A protein surface that mixes charged patches with exposed rings and backbone groups poses a chemical problem: a binder must displace water from the polar groups and repay that cost while also fitting the nonpolar ones. The target here, a Mut/NUDIX family protein, offered such a site, built largely from loops and strands.

Target sequence: MTVPIFGDKIDDQHYTARYGVYAVIPNSAKTEIILVQAPNGAWFLPGGEIETGESQLQALERELVEELGFSANIGYYYGQADEYFYSRHRDTYYYNPAYLYEVTSFQAISKPLEDFNHLAWFPIGDAIAVLKRGSHRWGVEEWQKKHH

Starting minibinder, 76 residues: SDKELLREMAAEIAAAIKGMNDRAAKKFVMEFYRENRDLLERAGIETVRELYEAIRDVWLELTGLTPEFDDIDDWH

Here is the predicted structure of the unmutated complex.
Amino acid sequence: MTVPIFGDKIDDQHYTARYGVYAVIPNSAKTEIILVQAPNGAWFLPGGEIETGESQLQALERELVEELGFSANIGYYYGQADEYFYSRHRDTYYYNPAYLYEVTSFQAISKPLEDFNHLAWFPIGDAIAVLKRGSHRWGVEEWQKKHH
Amino acid sequence: SDKELLREMAAEIAAAIKGMNDRAAKKFVMEFYRENRDLLERAGIETVRELYEAIRDVWLELTGLTPEFDDIDDWH
Repeated sequence: MTVPIFGDKIDDQHYTARYGVYAVIPNSAKTEIILVQAPNGAWFLPGGEIETGESQLQALERELVEELGFSANIGYYYGQADEYFYSRHRDTYYYNPAYLYEVTSFQAISKPLEDFNHLAWFPIGDAIAVLKRGSHRWGVEEWQKKHH
Repeated sequence: SDKELLREMAAEIAAAIKGMNDRAAKKFVMEFYRENRDLLERAGIETVRELYEAIRDVWLELTGLTPEFDDIDDWH
């Protein structure tokens, strides 16, 4: 039913909407998932902002090539989770609905097109512990429910 | 000095990307890196990630914030 909400929404604050799409990408054994580490040191699910004119799937496919160099088969849709956060270097309060997907298979077709992130495979529990955003943790927890 | 020049370049980039969406900001930083590789390498910047880390560090200093109180958008 209700969309889970994460972060601390400040009353009477203007929020800029930023729609994001993110993927839970397990290894073949389903024991680990790949995460991306931004330059600030925080860990996130692969994904990012949906651009004008893109569907969620178009945006996710684009982001996976850009961040990972993956061509991926996108599968189960876990749903929407909302995040409220402040970006200090953008000086902007964001309302960030996150649309969470499972990737069912992938193939590395290139190096990442963007060289901003470190990539690492995490055991599921470690991934939940290190993820910066509650909306991303929620996606991994939904994956975990489906595969336990 | 190369360190001072890096700080000035990082400050210019930080100001420029402040109003950009994620894709535009990423493209700006990647283009800057490609156009200034020799200078950046002399300043100890060998990757676009290291350039972005320098931009983040300058922005934190300008705002008077520390990393533990900083919710910096990382384009995710």

All structures and outcomes below came from computation, and no affinity was measured. Each round altered the current lead, meaning the best design up to that point. Numbered positions always belong to the binder, while names such as E49 belong to the target.

Round 1 changed D to W at position 70, D to S at position 73 and H to V at position 76, all in the binder's tail. The first aspartate had only grazed the target, but the second paired with R133, and the histidine lay against V36 and F44 and hydrogen-bonded to E67 and N117. The variant was predicted to bind worse. It could not be placed reliably, so blaming the loss of those polar contacts is only an inference.

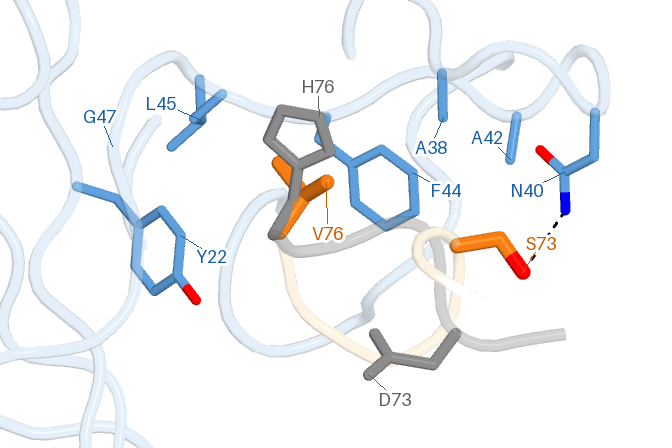
H to V at position 76 and D to S at position 73 near Y22, N40 and F44, with old side chains gray, new ones orange and target residues blue. In every panel, a dashed line is a polar contact in that particular model; only those that persist from model to model count as bonds in the text.

Round 2 changed N to R at position 21 and L to E at position 65, both in loops. The asparagine had brushed E49 and R90, and the leucine rested on R88. The calculation favored the pair, which became the current lead. The arginine formed a salt bridge with E49 and a hydrogen bond to the I50 backbone, while the glutamate paired with R88. Either charge match could have supplied the benefit.

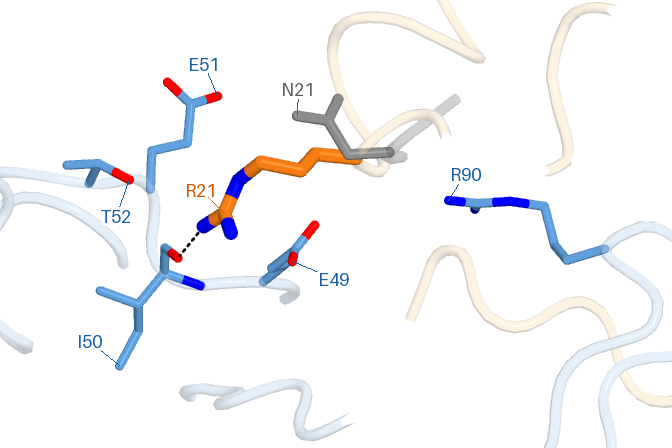
N to R at position 21, beside E49, I50 and E51.

Round 3 tried R to I at position 49, in the third helix, and W to K at position 75. The arginine had hydrogen-bonded to the backbones of Q37, A38 and F116 and lain against P39, F116 and H118; the tryptophan made only glancing contacts. A large predicted loss followed, with no dependable bound arrangement. An isoleucine side chain cannot donate hydrogen bonds, which plausibly contributed.

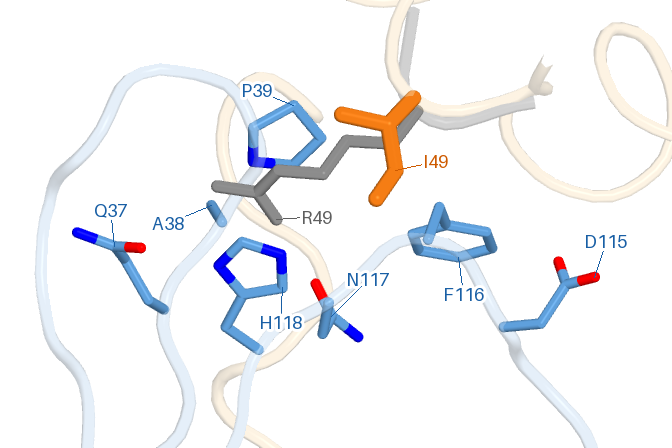
R to I at position 49, overlaid on the earlier pose among Q37, A38, F116 and H118.

Round 4 combined D to Y at position 22, M to I at position 30 and I to W at position 72. In the second helix, the aspartate had bridged R18 and R90 and the methionine touched F116; the tail isoleucine skimmed N40 and K132. By the model, this variant was far less likely to bind. Its placement was uncertain, though removing an acid from between target arginines may have been costly.

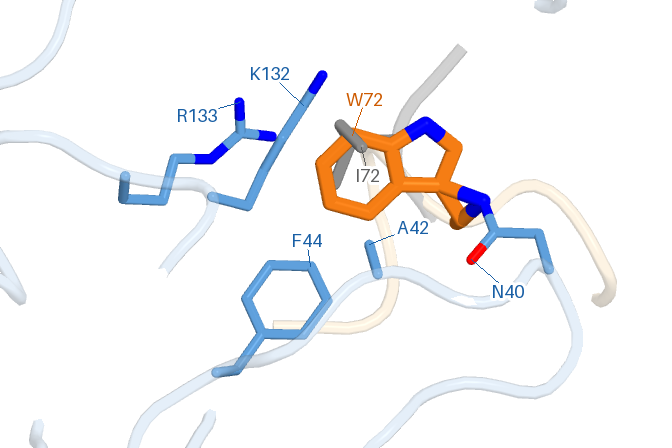
I to W at position 72, near N40, F44 and K132.

Round 5 changed A to L at position 14 and A to E at position 25, helical sites that had scarcely reached H89 and R90, respectively. Predicted binding was about the same, and the current lead stayed. The glutamate engaged both H89 and R90, but positions 20 and 21 lost hydrogen bonds to the target, perhaps cancelling the gain.

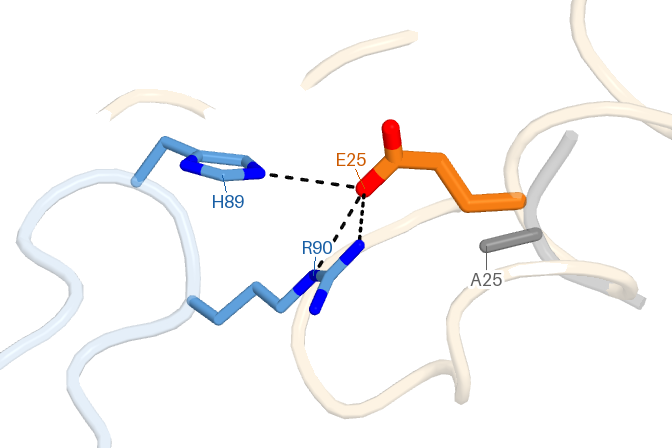
A to E at position 25, with H89 and R90.

Round 6 changed Y to F at position 52 and I to N at position 72. The tyrosine, in the third helix, had sat against P39 and F116, while the isoleucine made little contact. These replacements were expected to enhance affinity and were carried forward. Phenylalanine kept the ring contacts, suggesting that the hydroxyl was dispensable, and asparagine settled against F85 and K132. Their contributions could not be separated.

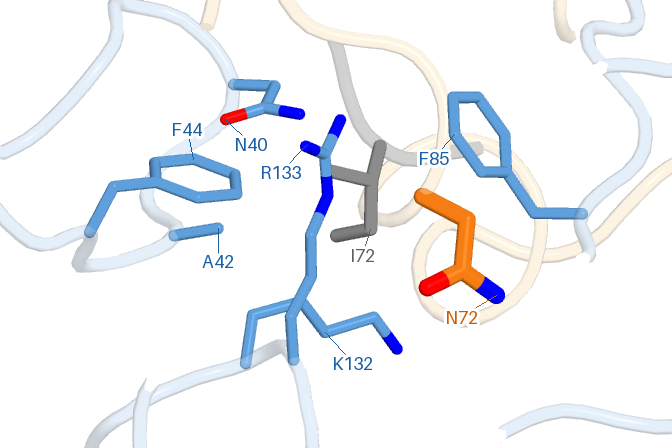
I to N at position 72, near N40, F85 and K132.

Round 7 tried I to E at position 17 and R to K at position 23. The isoleucine had grazed R90; the arginine, in the second helix, lay along E51 and R62 and formed a salt bridge with E66. The calculation disfavored the variant. Although the glutamate hydrogen-bonded to H89, the lysine retained only the E51 contact. Positive charge alone may not substitute for arginine's reach and broad guanidinium group.

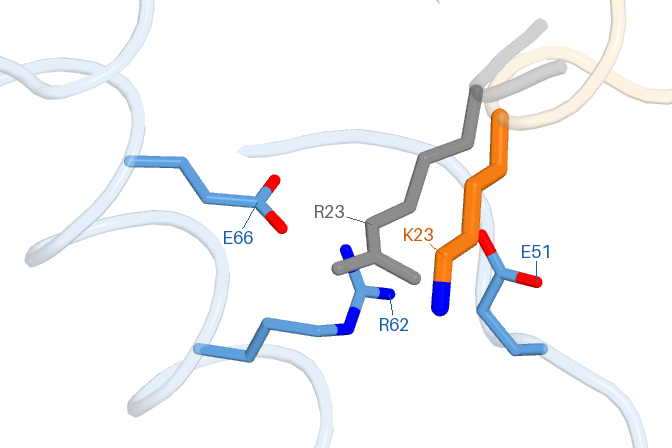
R to K at position 23, with E51, R62 and E66.

Round 8 brought A to I at position 14, E to L at position 65 and D to F at position 73. The alanine had lacked a steady partner, the glutamate paired with R88, and the aspartate touched S87. The result was a predicted gain, and it became the current lead. The restored leucine still rested on R88, the phenylalanine met H89, and the isoleucine made no lasting contact. Added nonpolar packing may have helped, and the R88 salt bridge appeared expendable.

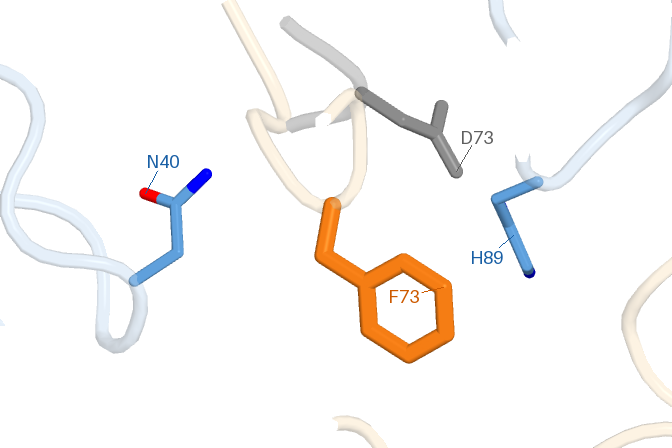
D to F at position 73 near N40 and H89, with the old binder overlaid on the new pose.

Round 9 changed F to V at position 52, F to Y at position 73 and D to V at position 74. The first ring had touched P39 and F116, the second H89, and the aspartate F44. The variant was predicted to bind far worse. The tail found new partners, including A38, N40 and R18, but valine at position 52 no longer reached F116. That gap or the rearranged tail could have been responsible; new contacts need not mean a better interface.

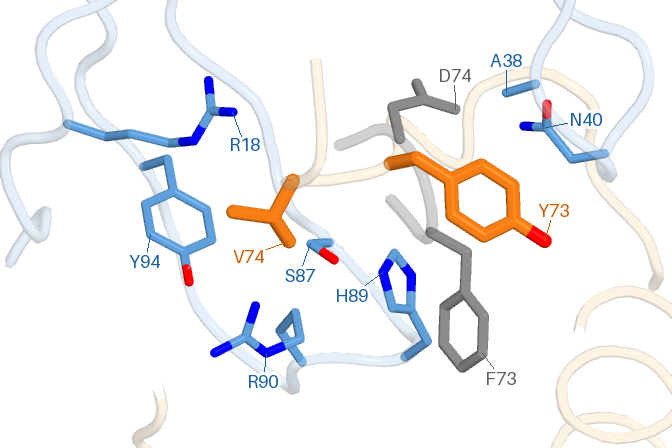
D to V at position 74 and F to Y at position 73 near R18, N40 and H89, with the old binder overlaid on the new pose.

Round 10 paired M to K at position 9, which had no steady target contact, with R to E at position 49, where arginine bonded to Q37, H118 and nearby backbone. This was expected to reduce affinity greatly. Glutamate kept only a hydrogen bond to H118. Its inability to donate to backbone carbonyls was the likelier cause, although an effect of the lysine on the binder's first helix could not be excluded.

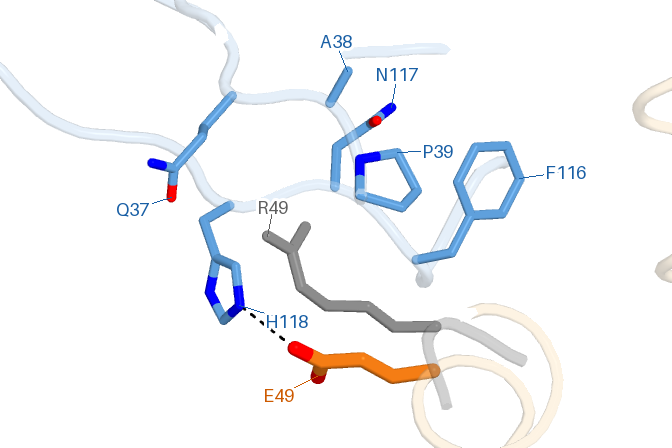
R to E at position 49, among Q37, F116 and H118.

Round 11 changed V to H at position 48 and N to I at position 72. The valine had leaned on F116 from the third helix, and the asparagine by then hydrogen-bonded to the Y86 backbone. The calculation strongly favored this design, making it the current lead. Histidine hydrogen-bonded to D115, while the restored isoleucine touched H89 and bonded through its backbone to N40. A polar partner probably suited D115 better than valine had, but neither replacement was tested alone.

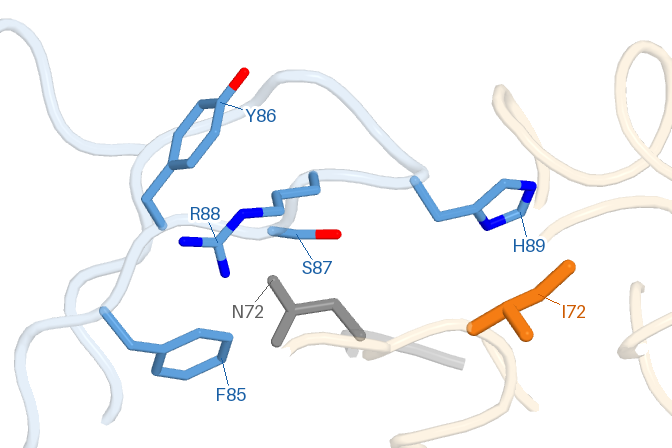
N to I at position 72, beside F85, Y86 and H89.

Round 12 tried R to H at position 23, where arginine paired with E66, and F to V at position 73, whose ring had shifted onto P39. The predicted loss was large. Histidine hydrogen-bonded to E51 but missed E66, and valine touched P39 and N40. The missing salt bridge may have mattered, as may the contacts with R88 and H89 that position 71 gave up.

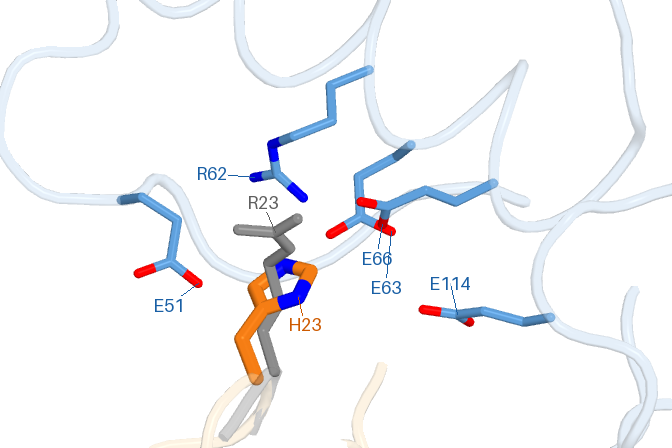
R to H at position 23, near E51, R62 and E66.

Round 13 combined I to V at position 17, R to F at position 23 and F to Y at position 52. The isoleucine had touched H89, the arginine paired with E66, and the ring met P39 and F116. The model rated the variant less likely to bind. Tyrosine preserved the ring contacts, but valine drew back from H89 and the new phenylalanine touched only E51, making those two replacements the likelier causes.

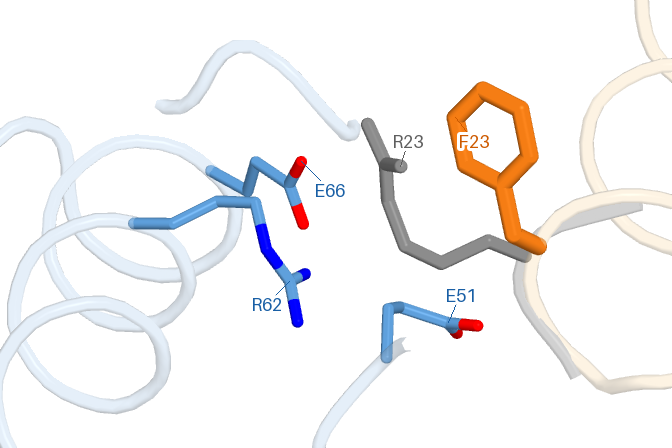
R to F at position 23, with E51, R62 and E66.

Round 14 repeated R to F at position 23, this time with R to Y at position 56 in the third helix. The arginines had engaged E66 and N40, respectively. This combination was predicted to bind worse. Tyrosine maintained the packing and hydrogen bond with N40, whereas phenylalanine hardly reached even E51, again pointing toward the lost salt bridge.

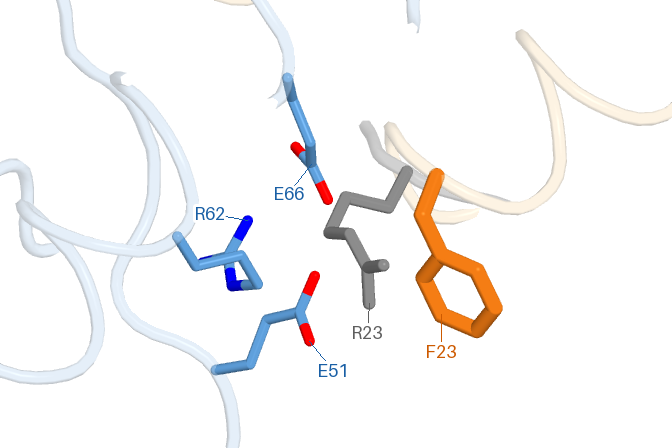
R to F at position 23, shown beside E51, R62 and E66.

Round 15 changed I to H at position 14, R to W at position 49 and W to K at position 59. The isoleucine's backbone had bonded to H89, the arginine to Q37, F116 and H118, and the tryptophan covered R88 and H89. The calculation heavily disfavored the set. The new tryptophan lay against P39, F116 and H118 without arginine's hydrogen bonds, and the other two residues merely brushed H89. Bulk apparently could not offset these combined losses.

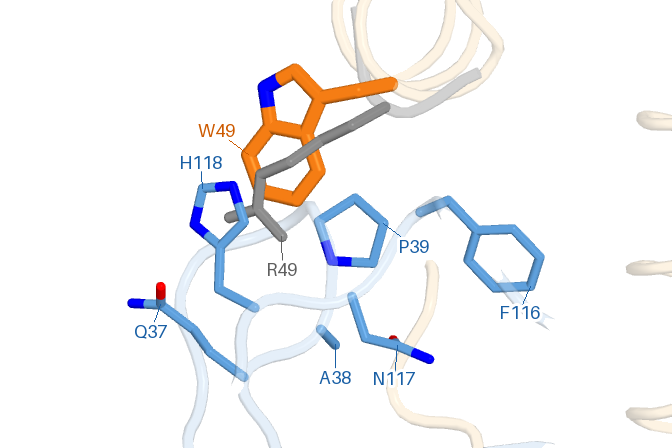
R to W at position 49, among P39, F116, N117 and H118.

Round 16 changed R to D at position 49 and R to K at position 56, which had supplied hydrogen bonds around Q37 and N40, respectively. The pair was expected to reduce affinity. Aspartate scarcely reached F116 and H118, and lysine touched N40 without bonding to its backbone. Lost hydrogen bonds at either site could explain the result.

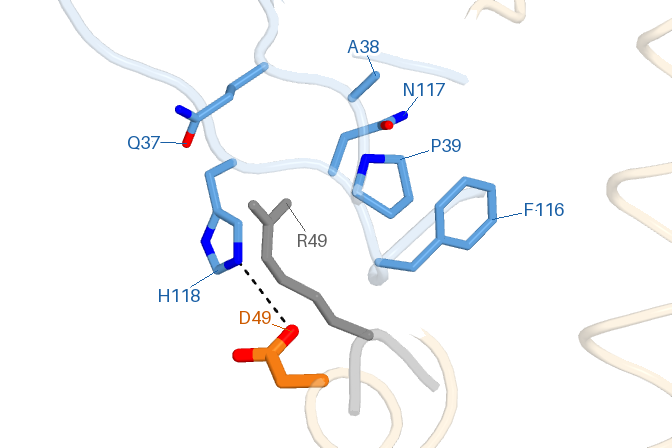
R to D at position 49, near Q37, F116 and H118.

Round 17 tried I to V at position 17 and R to Q at position 23, where isoleucine had rested on H89 and arginine paired with E66. The outcome was a predicted loss. Glutamine still hydrogen-bonded to E66, but a neutral amide probably offered less than a salt bridge, and the shorter valine also loosened contact with H89.

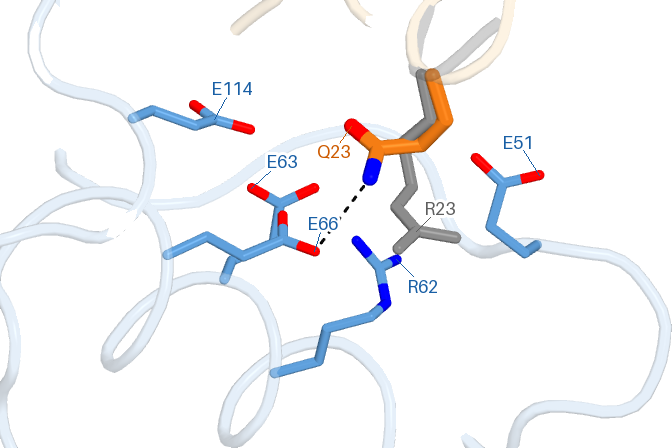
R to Q at position 23, near E51, R62 and E66.

The best design overall was the lead from round 11, predicted to bind far better than the start. It carried A to I at position 14, N to R at position 21, V to H at position 48, Y to F at position 52 and D to F at position 73. Positions 65 and 72 had returned to their starting residues.

Final sequence: SDKELLREMAAEIIAAIKGMRDRAAKKFVMEFYRENRDLLERAGIETHRELFEAIRDVWLELTGLTPEFDDIFDWH

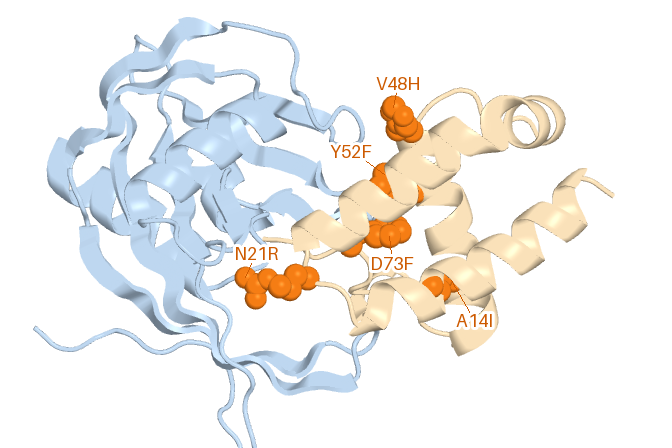
The final complex, with the target pale blue, the binder pale orange and side chains that differ from the start as orange spheres.

For this target, the predictions most consistently favored arginine at two binder positions: 49, donating hydrogen bonds around Q37, F116 and H118, and 23, reaching E66. Every variant that replaced either was disfavored, although each carried other replacements too. The favored design also matched charges, with arginine at position 21 facing E49 and E51, aspartate at 22 between R18 and R90, and lysine at 26 beside E114, and it offered D115 a hydrogen-bonding histidine at 48.

Around these polar contacts, the predictions favored nonpolar packing: phenylalanine at 52 against P39 and F116, methionine at 30 on F116, phenylalanine at 73 on P39, and tryptophan at 59 with isoleucines at 17 and 72 around H89. They argued against acidic or hydrophobic residues at 49, shorter or neutral ones at 23 and, more tentatively, against trading the rings at 52, 59 and 73 for smaller side chains.